Client: Which surface of the target does the binder cover?

Consultant: A mostly helical face, with hydrophobic patches flanked by charged side chains, on a Pseudomonas antitoxin Xre/MbcA/ParS toxin-binding domain-containing protein. All structures and binding effects here are inferred by computation rather than observed.

Client: The target sequence is MLHDLVHEGLPFEYLDRIASLLQAQRVVITKAICIAPSTLARRAIAGRFNAVESDRLVALVAVFEEALSLFENDVAAATEWMSSPVRGLGSKCPLDMLGTRVETKAVFDFIGQLERGVLV

The starting minibinder is MSESKRYFEEARERLIDLLENGGSKSEVRRAVRRVDVAFDAYFEDLSSERPERLDRLIAAIEAQIEANQ

Modelled complex:
Amino acid sequence: MLHDLVHEGLPFEYLDRIASLLQAQRVVITKAICIAPSTLARRAIAGRFNAVESDRLVALVAVFEEALSLFENDVAAATEWMSSPVRGLGSKCPLDMLGTRVETKAVFDFIGQLERGVLV
Amino acid sequence: MSESKRYFEEARERLIDLLENGGSKSEVRRAVRRVDVAFDAYFEDLSSERPERLDRLIAAIEAQIEANQ
């Protein structure tokens, strides 16, 4: 119980840090983690995200690392790709696929296939 | 890069090699299962130490971007 409280959510400050990393507006991140504006305001007051929101933030950064590798460390290209519909992903944006582990894995698998030239 | 991330990447590379080199169906199925297991282990590690793991991941990304400059 007390141990769980220590490891619950990411500090709210990570929102702007991650937005800066992607060179994106804050709204890009909050949309990707599926957080409504009223909930976001409560998180700002609380100083941290909840566990589910935090998992999505971690997944977002992990996918971004993969996309950066794909785009040879071009931040703008990687971020734009993550924000755009991708036909190989059923025309979903990678940033819309962070809600479940299965979807996130699909994005990782797709990037790996592109890096090896298995899909064009 | 963490040990779990490296293990996941090795599993993914093995699967891709099998697909490219015509591995048997049973080899491919085993490799797919190994990738699934490795992916779950990787994300479990990321989630279990969120602030520290995330800081290390962000730092690795920043270094990756800087090395390209």

For the first step, how would D17Y, S47A and R50K change the interaction?

Consultant: They are predicted to weaken it. The binder loses Asp17's salt bridge to target Arg116 and Ser47's hydrogen bond to target Asp55. Its new Lys50 still pairs with Asp55 but drops arginine's hydrogen bond to the target's Glu8 backbone. Any of these losses could matter.

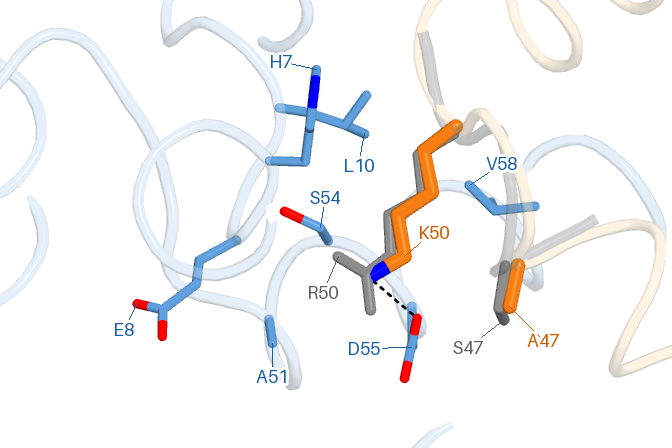
R50K and S47A near target Glu8, Leu10 and Asp55, with old side chains gray, new ones orange and target residues blue. Throughout, dashed lines are the polar contacts of just the one model drawn; a bond that most other predictions lack is treated as absent in the text.

Client: Are R12D and D40Q harmful or helpful?

Consultant: Very harmful, by prediction. Binder Arg12 forms a salt bridge with target Glu66 and a hydrogen bond to the Phe108 backbone, while binder Asp40 pairs with target Arg101. Reversing one charge and removing the other leaves no reliable binding arrangement.

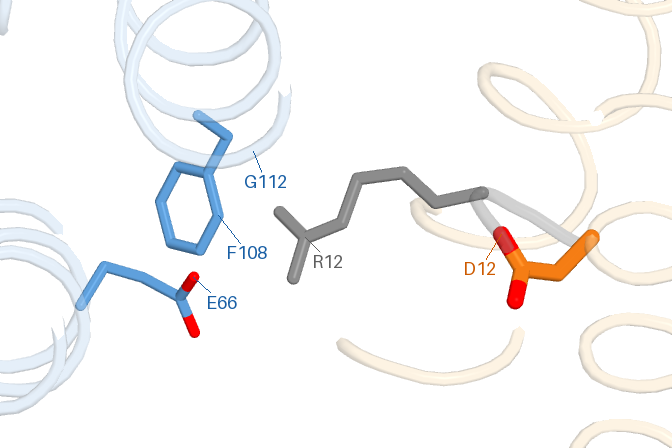
R12D, overlaid on the earlier pose, near target Glu66 and Phe108.

Client: Where does R12Y stand relative to the running best?

Consultant: Far behind in predicted binding, with no dependable placement. This edit isolates binder Arg12, suggesting that its positive charge and hydrogen bonding supply something an aromatic ring cannot.

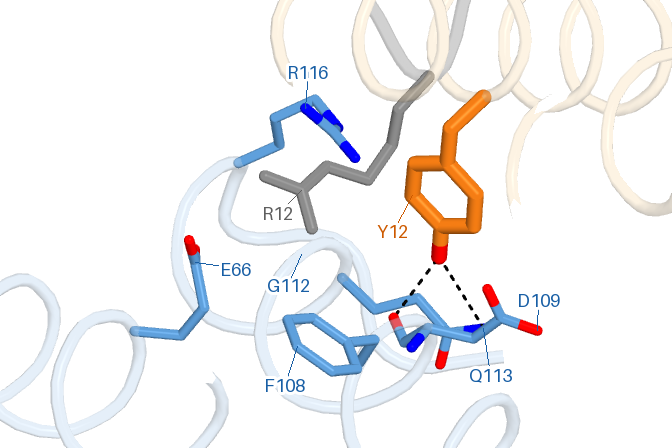
R12Y near target Glu66, Phe108 and Gly112.

Client: Which binds more tightly, the L54E variant or the running best?

Consultant: The running best is expected to, by far. Binder Leu54 nestles among target Leu10, Tyr14, Val58 and Val61. Burying a carboxylate there is probably costly, and the variant finds no convincing fit.

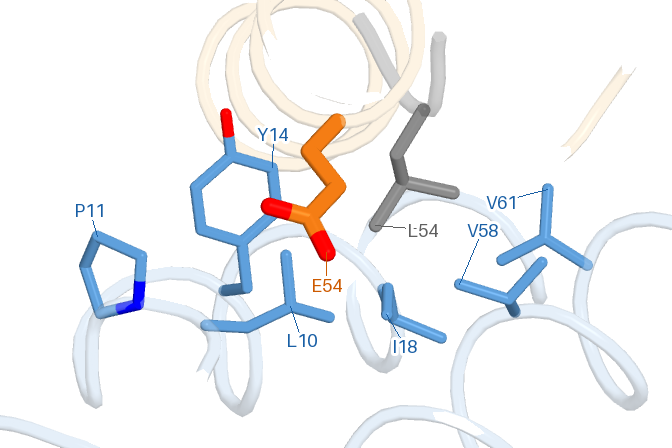
L54E, overlaid on the earlier pose, near target Leu10, Tyr14, Val58 and Val61.

Client: Where does the variant with F8M and F43E land?

Consultant: Far below the running best in predicted binding, its placement uncertain. Both binder phenylalanines rest against target Phe108, and Phe43 also meets Ala59, Arg101 and Thr104. Losing that aromatic cluster plausibly hurts, though neither edit is isolated.

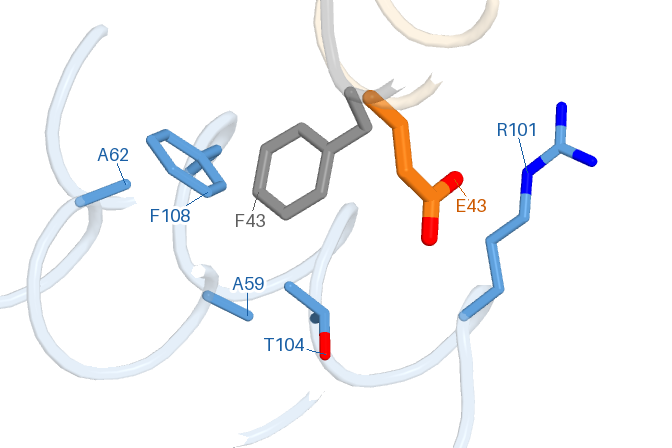
F43E near target Ala59, Arg101, Thr104 and Phe108.

Client: Briefly: E13L, L46Y, R50Q and binding?

Consultant: They are predicted to impair it. The binder gives up salt bridges from Glu13 to target Arg116 and from Arg50 to target Asp55, and puts a larger ring where Leu46 meets target Val58. No trustworthy pose shows which matters most.

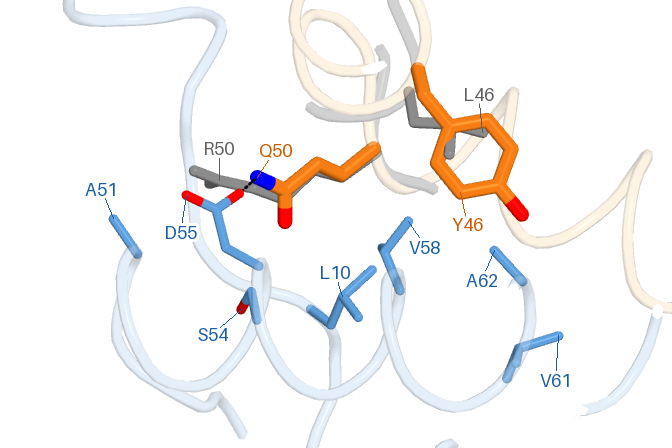
R50Q and L46Y near target Asp55 and Val58.

Client: How would I16G change the interaction?

Consultant: It would strengthen it, as modelled, and becomes the running best. Binder Ile16 leans on target Arg116, whereas glycine hardly reaches it, and binder Glu13 loses its bridge to that arginine. These contacts don't explain the gain.

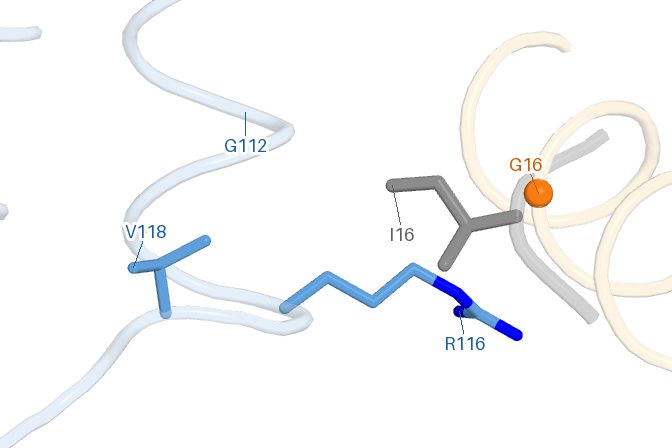
I16G near target Gly112, Arg116 and Val118.

Client: Is Y42S harmful or helpful?

Consultant: Very harmful, the prediction says. Binder Tyr42 lies against target Phe108. Serine is probably too small to replace that ring, and no reliable pose emerges.

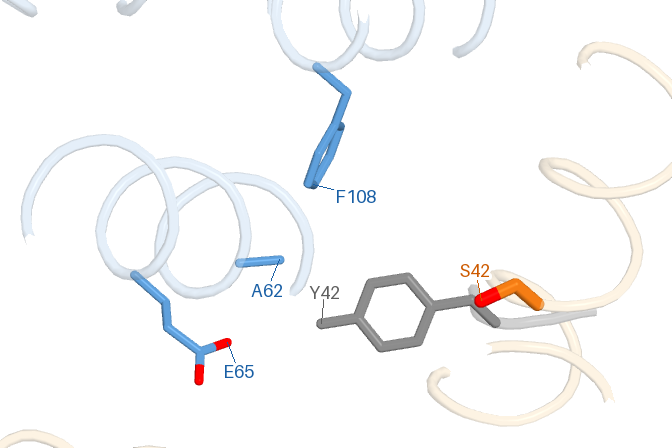
Y42S near target Ala62, Glu65 and Phe108.

Client: Where do S48N, L57H and I61Y leave the design?

Consultant: Far behind the running best in predicted binding, without a credible fit. Binder Ser48 has no lasting contact, but Leu57 covers target Val61, Ala62 and Glu65, and Ile61 covers target Leu21, Phe64 and Glu65. Bulkier, more polar rings may suit this groove poorly.

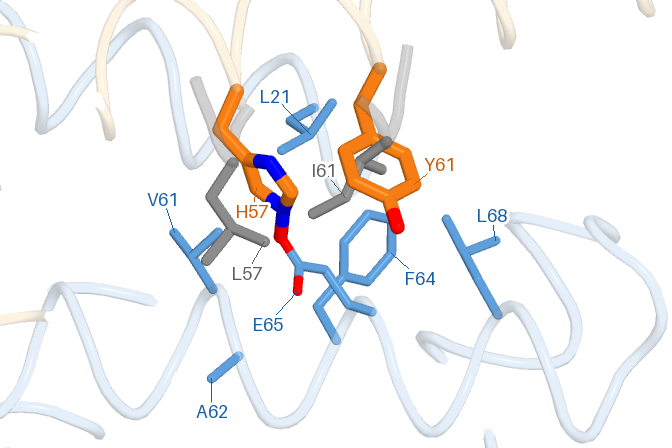
I61Y and L57H near target Leu21, Val61, Phe64 and Glu65.

Client: Which binds more tightly, the E20K variant or the running best?

Consultant: Neither; they are predicted to be about equal, so the running best stays. In this background, neither side chain at binder position 20 holds a steady contact, which may explain the tolerance. The binder's Lys5 bridge to target Glu66 and Tyr42 contact with target Phe108 lapse without evident cost.

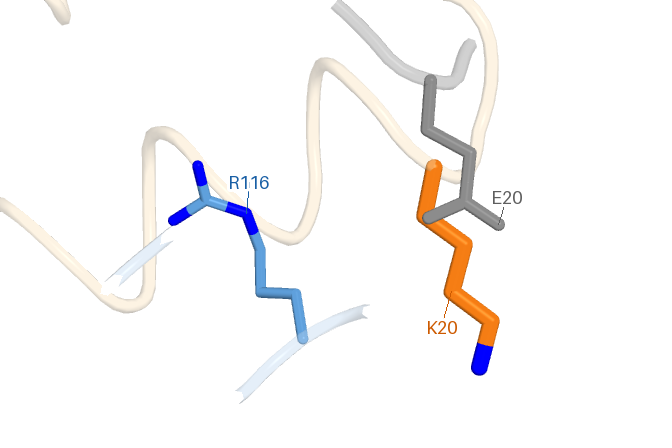
E20K near target Arg116.

Client: Where does the variant with R12Y, P51I and I61H land?

Consultant: Far below the running best in predicted binding, with no settled pose. It replaces binder Ile61 in the groove and Pro51, which grazes target Leu10 and Tyr14. R12Y is already very damaging alone, so little follows about the other two.

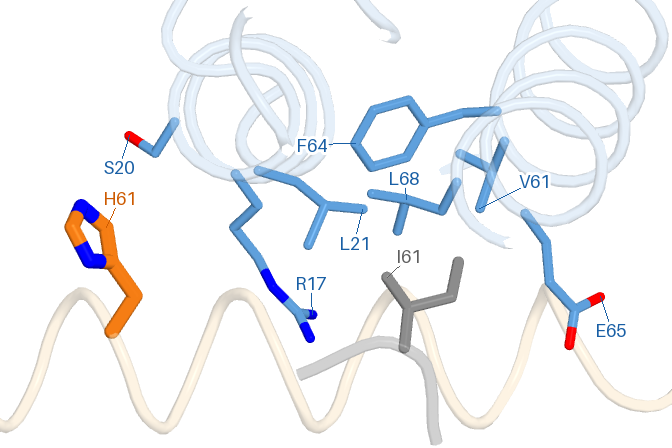
I61H, overlaid on the earlier pose, near target Leu21, Phe64 and Glu65.

Client: Briefly: F43L, E44H, L57N and binding?

Consultant: They are expected to impair it. Binder Leu43 only brushes target Arg101 and Thr104, giving up phenylalanine's packing, and binder Asn57 only skims target Val61 and Glu65. Binder position 44 stays marginal, while Leu54 loses target Val58. Looser hydrophobic packing is the likely cause.

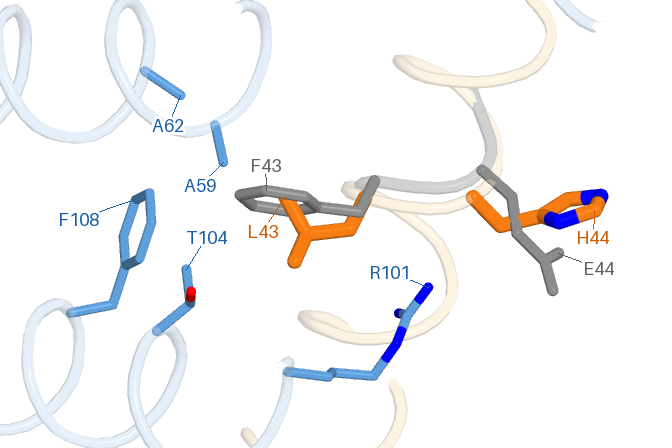
F43L and E44H near target Arg101, Thr104 and Phe108.

Client: How would D17Q, Y42M and R50L change the interaction?

Consultant: They would greatly weaken it, as modelled. Binder position 17 has no stable contact either way, and Met42 still touches target Phe108. Binder Leu50 trades the bridge to target Asp55 for hydrophobic contacts, including Tyr14 and Val61. The binder shifts, breaking its Lys5 and Arg12 bridges to target Glu65 and Glu66, so the added packing apparently cannot compensate.

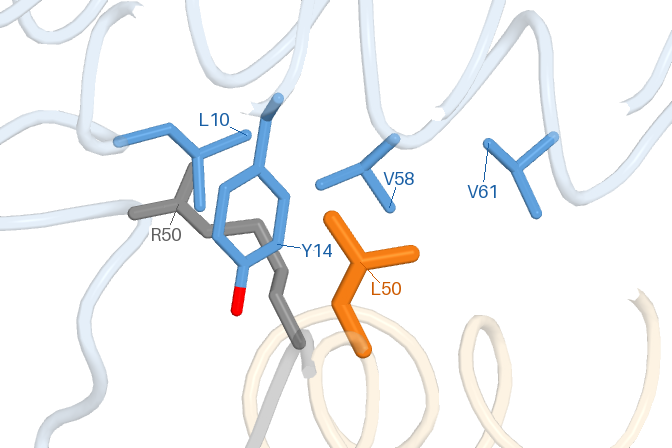
R50L, with the old binder overlaid on the new pose, near target Leu10, Tyr14, Val58 and Val61.

Client: Is S47E harmful or helpful?

Consultant: Helpful, by prediction, and it joins I16G in the running best. Binder Ser47 hydrogen-bonds to target Asp55; glutamate instead reaches target Arg101 for a salt bridge. That pairing seems to outweigh sitting beside the like-charged Asp55. Binder Phe43 also picks up target Ala62.

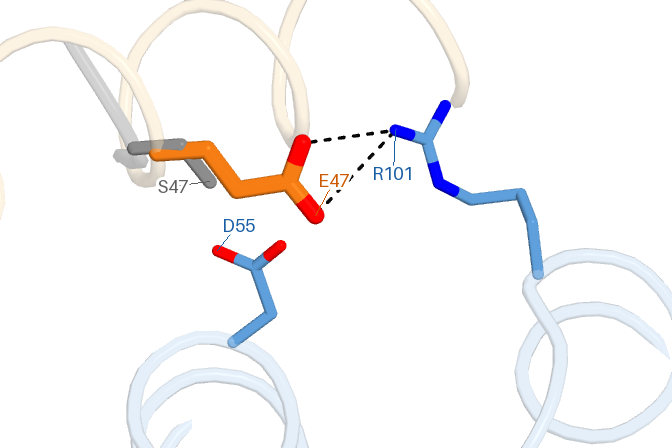
S47E near target Asp55 and Arg101.

Client: Where does P51W stand relative to the running best?

Consultant: Far behind in predicted binding. Binder Pro51 now sits against target Leu10, with a backbone hydrogen bond to Tyr14. Tryptophan loses both and touches target Pro11 instead, perhaps because it is too large for the spot.

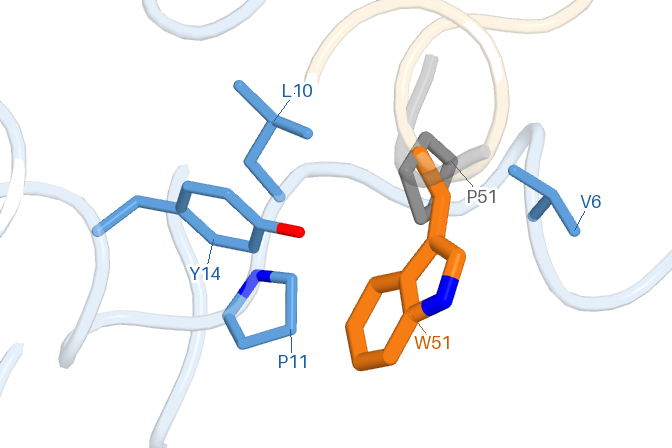
P51W near target Leu10, Pro11 and Tyr14.

Client: Which binds more tightly, the running best or a variant with P51K, I58L and I61Y?

Consultant: The running best, by a wide predicted margin. The binder's Pro51, Ile58 and Ile61 together cover target Leu10, Tyr14, Leu21 and Phe64. The pose moves, and none of their replacements keeps a steady contact. Shape may matter here, but the blame cannot be divided.

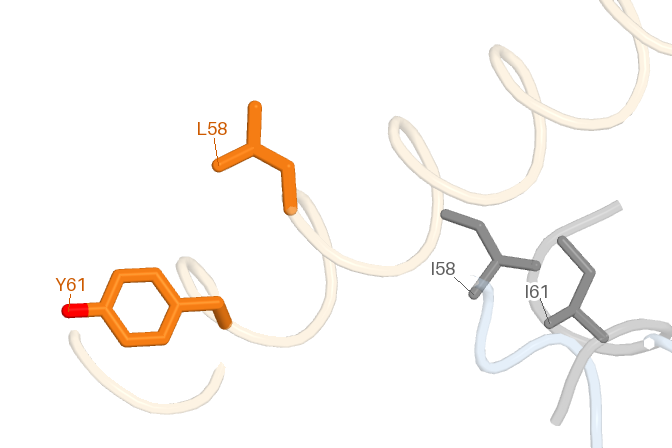
I61Y and I58L, with the old binder overlaid on the new pose and no target residue close enough to draw.

Client: Where does the variant with R50K and Q64K land?

Consultant: Above the running best in predicted binding, so both edits carry forward. Binder Lys50 loses the hydrogen bond to target Glu8 but keeps the Asp55 bridge. Binder position 64 exchanges hydrogen bonds with target Asn73 for a salt bridge to Glu65. That new pair may help, though neither edit is isolated, and R50K also appears in the weaker first variant.

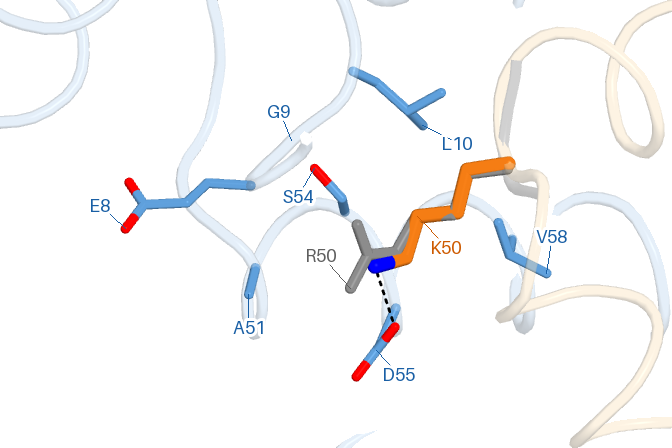
R50K near target Glu8, Leu10, Asp55 and Val58.

Client: Briefly: E9Y, E49N, A60S and binding?

Consultant: They are predicted to improve it, and all are kept. Binder Glu9 sits near the like-charged target Glu66, whereas tyrosine packs against it and forms a hydrogen bond. Binder Ser60 adds a hydrogen bond to target Glu65, and loop position 49 remains without steady contact. Relieved repulsion and new bonds plausibly share the credit, along with added bridges to target Arg101, Glu115 and Arg116.

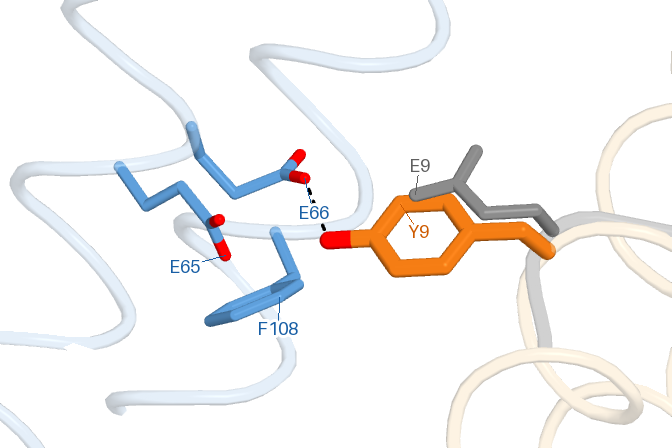
E9Y near target Glu65, Glu66 and Phe108.

Client: Which design is best overall?

Consultant: This one, carrying E9Y, I16G, S47E, E49N, R50K, A60S and Q64K. Its interface is modelled with confidence, and its predicted binding is far better than at the start.

The final sequence is MSESKRYFYEARERLGDLLENGGSKSEVRRAVRRVDVAFDAYFEDLESNKPERLDRLIASIEAKIEANQ

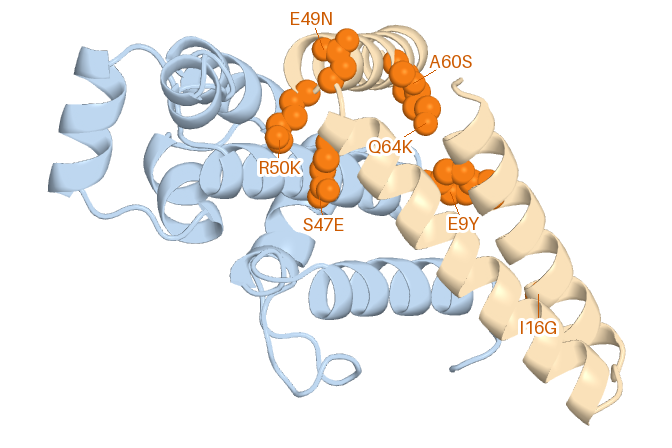
The final complex, with the target pale blue, the binder pale orange and side chains that differ from the start as orange spheres.

Client: What does this target want from a binder?

Consultant: The predictions favor two hydrophobic patches. The binder's aromatic Phe8, Phe39, Tyr42 and Phe43 surround target Phe108, while its compact, nonpolar Pro51, Leu54, Leu57, Ile58 and Ile61 cover the groove around target Tyr14, Leu21 and Val61. Single edits support positions 42, 51 and 54 most directly.

Around these patches, they favor complementary polar groups on the binder: Arg12 facing target Glu66, Glu47 reaching target Arg101 and, less certainly, a positive residue at 50 for target Asp55. Binder Tyr9, Ser60 and Lys64 appear to suit the target's acidic Glu65 and Glu66, while binder position 16 does better as glycine than isoleucine.

The predictions argue against burying charge at binder position 54, replacing Arg12, shrinking the aromatic cluster, or crowding the groove with large rings.